# A minibinder for a Pseudomonas LysR family transcriptional regulator

Target sequence: MAPRTLPPLSKLKVFEAAARLQSFKLAAAELNLTQSAISHQIASLERYLGIALFYRLPGRVELSEKGSLYFPVIKDALERIALTTDLICERQS

Starting binder: SLDRYPDALYYYNQYYYYELMGLIDDMTEEEREAMAAFLAANGISEEELFDWDDPEETEEMFARKAEIYRELAELLRRLRAEAAA

The predicted pose of the binder on its target:
Amino acid sequence: MAPRTLPPLSKLKVFEAAARLQSFKLAAAELNLTQSAISHQIASLERYLGIALFYRLPGRVELSEKGSLYFPVIKDALERIALTTDLICERQS
Amino acid sequence: SLDRYPDALYYYNQYYYYELMGLIDDMTEEEREAMAAFLAANGISEEELFDWDDPEETEEMFARKAEIYRELAELLRRLRAEAAA
């Protein structure tokens, strides 16, 4: 079972981008980070969880089976947070 | 529905990659300088070392990166052991 505590939100955001774009390079460009920073953040998240989320292959990355299960849940969660944040901020009028 | 395919090269690369990533979280300035010097001596930049999206990457370069991960991890562990002594 996944731990009850949440992984750091910033690392989840990096994971979502890398998984959606299927590229650490494209995720780096989107988030204005270096590829080494993306690699570090993903590896750190994987250590925190105790599982691999990506397979690293010559010239590409692929989601692992557990990464494929985790991705849609994290994507939906981050989208809900973003939407709710926008709505709350726009209610200031 | 494929499980992870353990190819010795891919496992070797991934194992030492994770070893190195666990060490660079908390590098001292001395360790950062040593890593930079090591990479320069090996003709590879940090960006190249952690570039997973290079369509021109060969299995030979992938294997070379694995050796660099291993050597850097050994270097950083040695430096930390010496600083702690």

Every structure and outcome here is a computer prediction, with binding judged by how a model scores the interface rather than by experiment.

## The first helix and the central loop

What happens when the starting design takes D25E and W52R? It becomes a poorer predicted binder and is set aside. The binder's Asp25 pairs with target Arg47 and His40, while its Trp52 lies against target Phe24, Arg56 and Val61. The variant cannot be placed reliably, but putting a positive charge beside the target's Arg56 is a plausible liability.

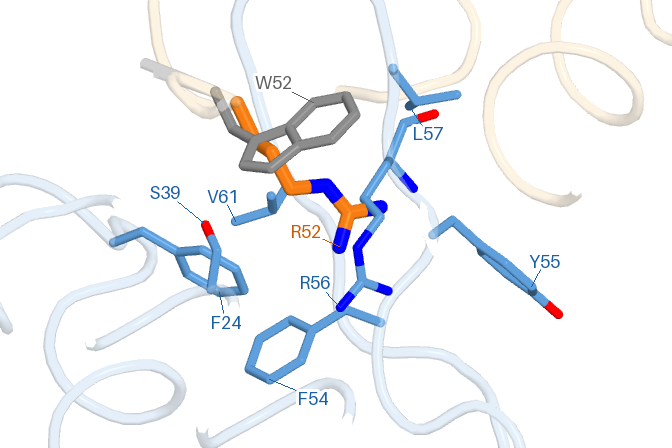
W52R, laid onto the earlier design's pose, near target Phe24, Arg56 and Val61, with the old side chain gray, the new one orange and target residues blue. Dashes in these pictures mark polar contacts in a single prediction; some don't hold up in repeat predictions, and the text doesn't count them.

How do M21D and F62E fare? They rank level with the incumbent, the best design so far, which stays. Binder Met21 only rests on target Ala43, whereas aspartate adds a hydrogen bond to His40 and a salt bridge to Arg47. Binder Phe62 covers target Arg56, Leu57 and Pro58, but glutamate keeps only Pro58. A gain may be cancelling a loss.

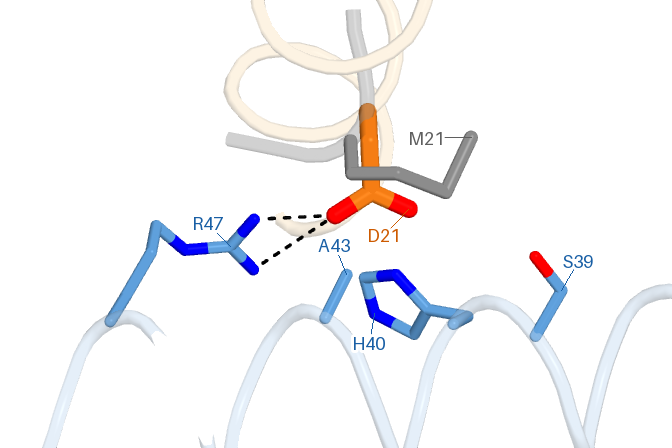
M21D beside target His40, Ala43 and Arg47.

Do Y18F, E46V and D54S matter? They are predicted to be tolerated, though none is kept. Binder position 18 loses its hydrogen bond to target Glu46, position 46 loses one to target Ser36, and position 54 stays peripheral. Neither bond appears essential.

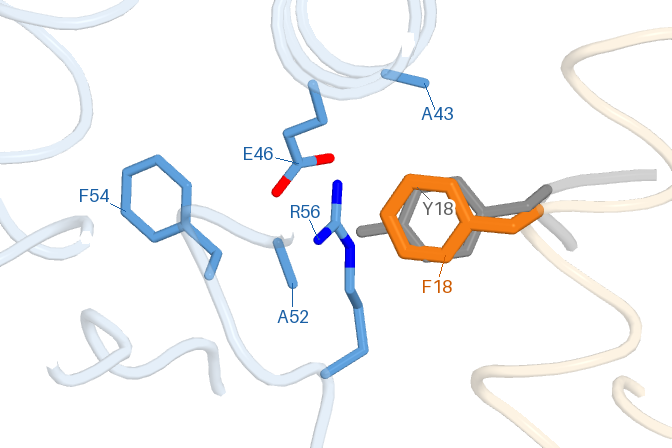
Y18F near target Ala43 and Glu46.

What about Y10K, Q14Y and D25N? The variant ranks far lower, with no trustworthy binding geometry, and is dropped. It replaces the binder ring resting on target Leu57, adds bulk near the target's Phe54–Arg56 strand, and removes the charge facing target Arg47. Any of these could be responsible.

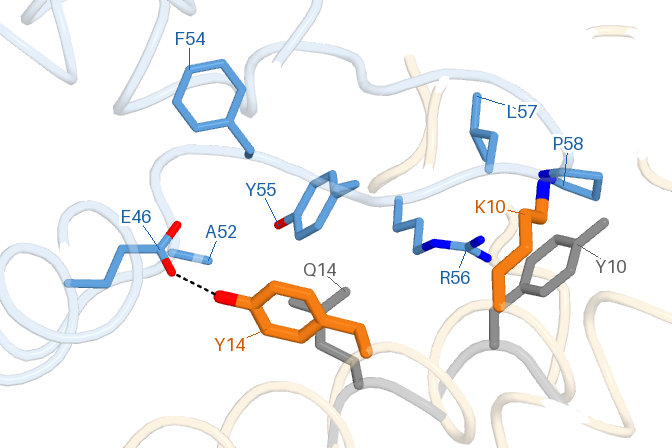
Q14Y and Y10K near target Phe54, Tyr55, Arg56 and Leu57.

Where do I24E and W52F leave the design? It is a better predicted binder and becomes the incumbent. Binder Glu24 packs against target His40 as isoleucine did, and adds a hydrogen bond. Binder Phe52 gives up tryptophan's bond to target Ser39 but retains the packing on Phe24, Arg56 and Val61. A smaller ring seems sufficient, although the two mutations share the credit.

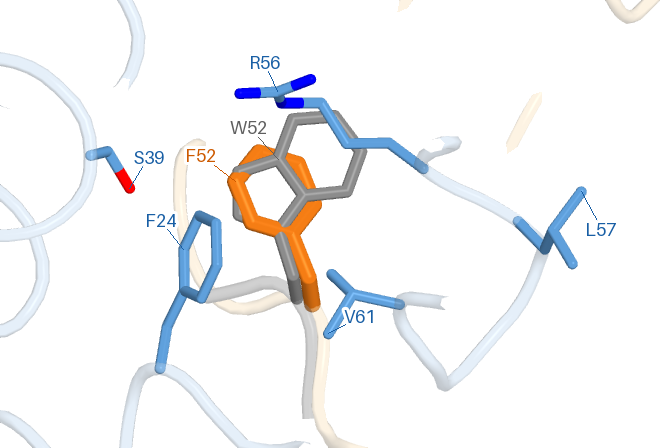
W52F among target Phe24, Ser39, Arg56 and Val61.

What follows from D53N, D54Q and E57K? They are predicted to be severely damaging and are discarded. In the incumbent, binder Asp53 hydrogen-bonds to target Ser23 and the backbone of Phe24 and Lys25, while binder Glu57 bonds to the target's Gly59 backbone. No dependable pose emerges, perhaps because the loop loses three negative charges and gains a positive one near target Lys25 and Arg60.

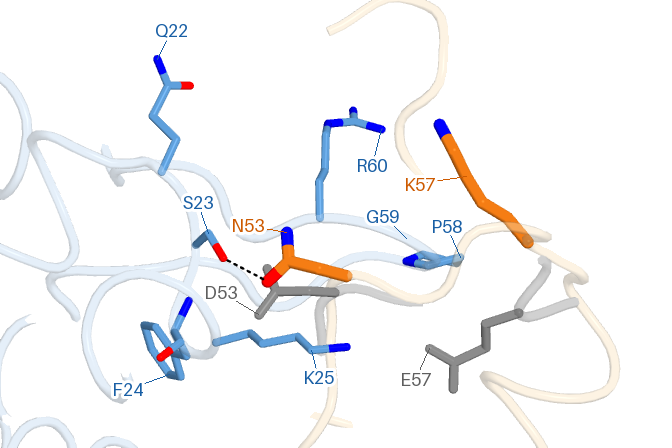
D53N and E57K near target Ser23, Phe24, Lys25 and Gly59.

How does the design respond to Y17F, M21T and D53E? It is superior by the score, and all three carry forward. Binder Phe17 loses a hydrogen bond to target Arg56 but packs against both it and Ala43. Binder Thr21 leaves target Ala43 and bonds to Arg47 through side chain and backbone. Binder Glu53 preserves aspartate's hydrogen bonds and adds packing against target Phe24. Each could contribute.

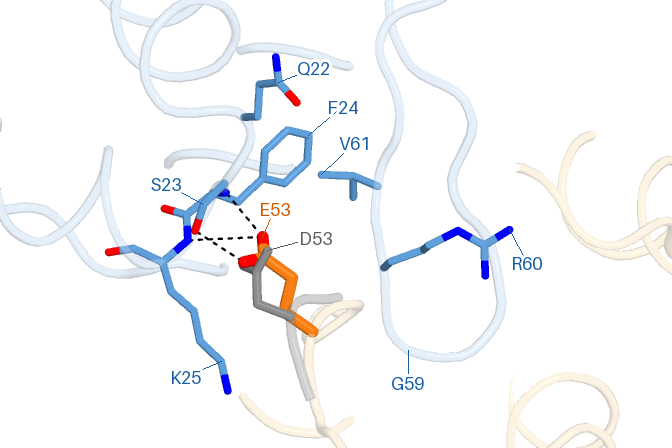
D53E beside target Ser23, Phe24 and Lys25.

And F17Y with E53T? This variant is far inferior by the score, so the incumbent stands. Binder Tyr17 gains hydrogen bonds to target Ser39 and Arg56. Binder Thr53, however, merely rests on target Lys25, losing every hydrogen bond that glutamate makes there. Backbone NH groups make good partners for a carboxylate, so that loss is the likelier cause.

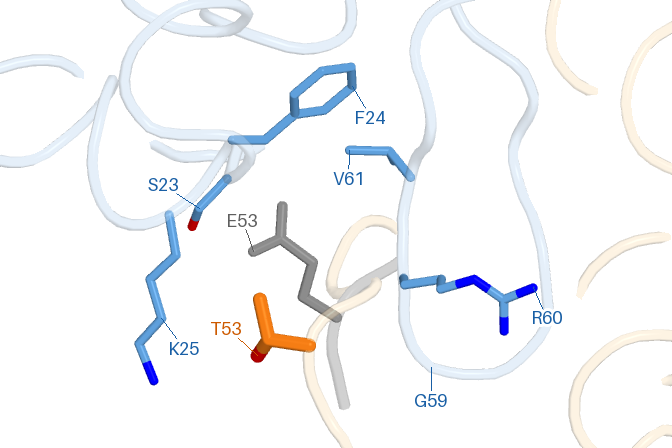
E53T beside target Ser23, Phe24 and Lys25.

## The end of the first helix and the interface edges

What do G22A and D25E do? They are predicted to stabilize the complex, and they join the incumbent. Binder Gly22 hardly reaches target Arg47, but alanine packs against it and also suits a helix better. Binder Glu25 keeps the salt bridge to Arg47 and extends to target Ser44 for a hydrogen bond. D25E also appeared in the first round, which casts suspicion on W52R there, although the background differs.

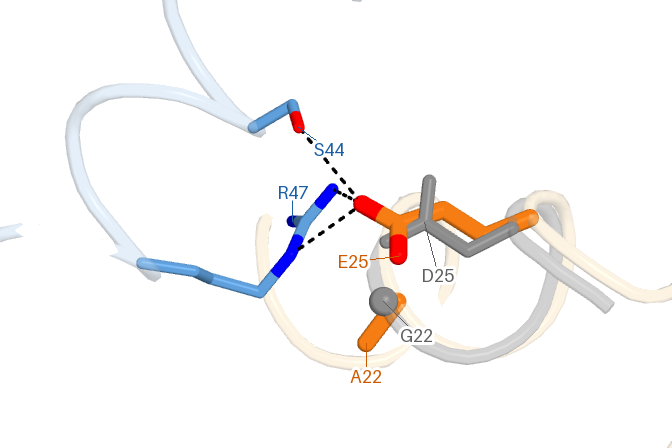
D25E and G22A beside target Ser44 and Arg47.

What is the effect of E25L and F62V? The design ranks much lower, and neither is retained. Binder Leu25 can form neither the bond to target Ser44 nor the salt bridge to Arg47. Binder Val62 has no lasting contact with the target's Arg56–Pro58 stretch. Two patches are lost together, so their costs cannot be separated.

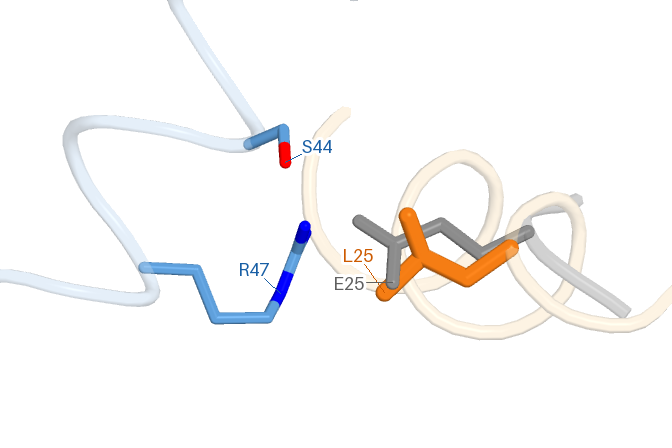
E25L near target Ser44 and Arg47.

Do Y10I and E46Q shift the ranking? It stays about the same, and the incumbent remains. Binder Ile10 packs against target Leu57 as tyrosine does, suggesting that a nonpolar surface is enough. Binder position 46 only grazes target Ser36 and His40, charged or not.

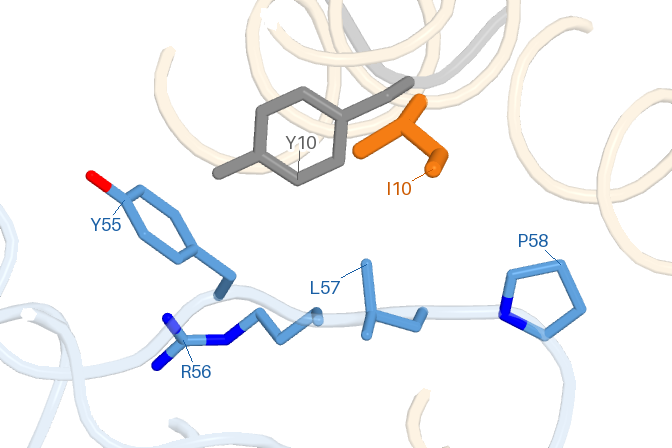
Y10I beside target Leu57.

What comes of D26E, M35A and M61T? They are predicted to be neutral and are not adopted. None of these binder positions holds a steady contact with the target before or after, which fits the result.

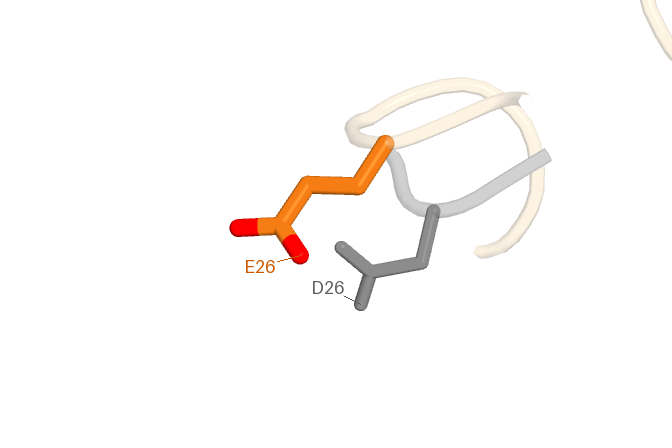
D26E, with no target residue close enough to be drawn.

How do E24L and E47D compare with the incumbent? They are predicted to destabilize the complex and are left behind. Binder Leu24 still lies against target His40 but cannot hydrogen-bond to it. Binder Asp47 keeps glutamate's bond to the target's Ser36 backbone and adds others to Gln35 and Ser36. Taken with I24E earlier, this suggests that position 24 benefits from a polar partner for the histidine.

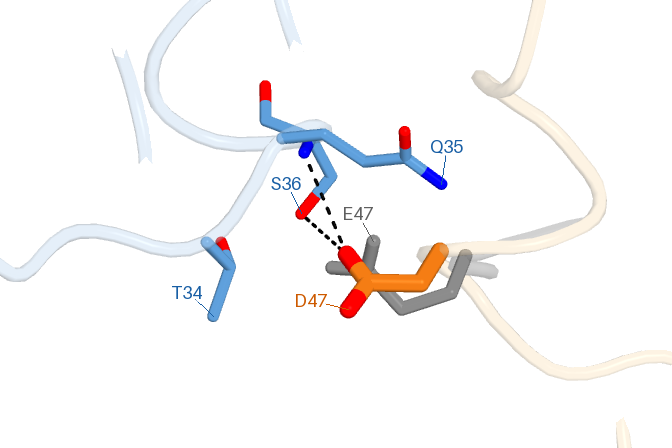
E47D near target Thr34, Gln35 and Ser36.

## The aromatic contacts and their acidic partners

Where do F50I and E53N land? They rank far below the incumbent, which is kept. Binder Ile50 retains a backbone bond to target Gln35 but loses phenylalanine's contact with His40. Binder Asn53 still bonds to target Ser23 and the Lys25 backbone, yet lets go of Phe24. Every variant lacking an acid at 53 has fallen sharply, though always alongside other mutations.

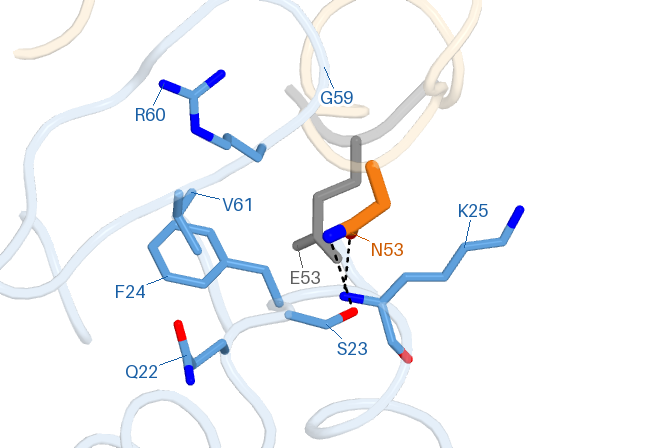
E53N beside target Ser23, Phe24 and Lys25.

What about pairing F17Y with F62L? The result is a much poorer predicted binder and is not kept. Binder Tyr17 maintains the packing on target Ala43 and Arg56 and adds a bond to the Ser39 backbone. Binder Leu62 loses steady contact with target Arg56, Leu57 and Pro58. That is the more visible loss, but the tyrosine may also carry a cost.

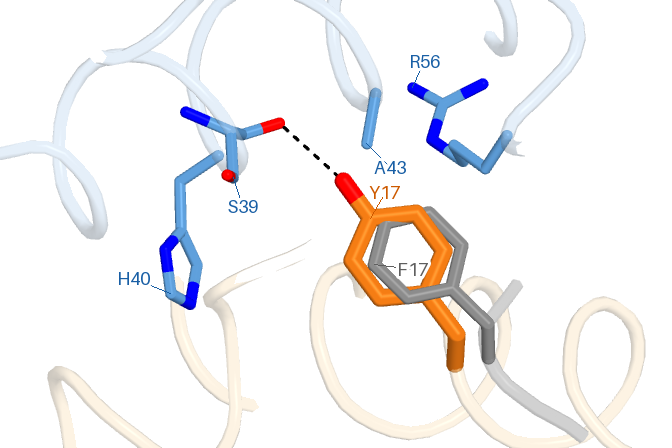
F17Y near target Ser39, Ala43 and Arg56.

How do E25Q and F62M turn out? They are predicted to be highly damaging, leaving the incumbent unchanged. Binder Gln25 trades the salt bridge with target Arg47 for a hydrogen bond and loses Ser44. Binder Met62 holds target Leu57 and Pro58 but not Arg56. Both charge and ring may matter, although F62E was tolerated alongside M21D in an earlier background.

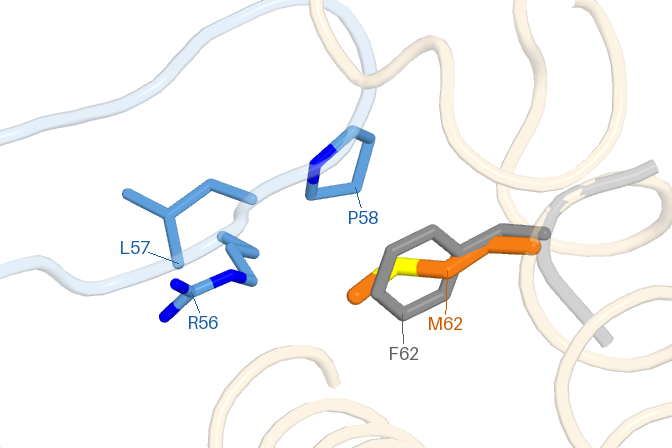
F62M beside target Arg56, Leu57 and Pro58.

## The whole interface

The best design carries Y17F, M21T, G22A, I24E, D25E, W52F and D53E. It ranks far higher than the start, and its interface is predicted with confidence.

Final binder: SLDRYPDALYYYNQYYFYELTALEEDMTEEEREAMAAFLAANGISEEELFDFEDPEETEEMFARKAEIYRELAELLRRLRAEAAA

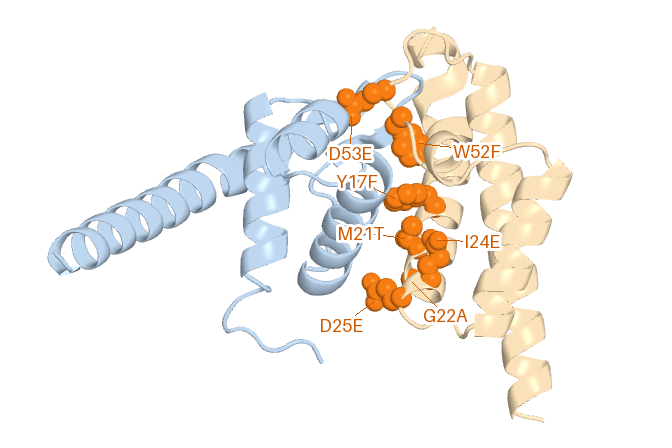
The final complex, with the target pale blue, the binder pale orange and side chains that differ from the start as orange spheres.

The predictions favor acids at three binder positions: 53 against the target's Ser23–Lys25 segment, 25 against its Ser44 and Arg47, and 24 against its His40. The binder's small Thr21 and Ala22 add contacts with target Arg47. Phenylalanines at binder positions 17, 52 and 62 gather around target Arg56, and another at 50 covers target Ser36 and His40.

Binder positions 10, 18 and 46 accept the substitutions tried in otherwise mild variants, as do 26, 35 and 61 away from the interface. The predictions argue against neutralizing the key acids, adding positive charge to the central loop, or replacing Phe50 or Phe62 with aliphatic side chains. Since mutations always came in groups, these preferences remain inferences.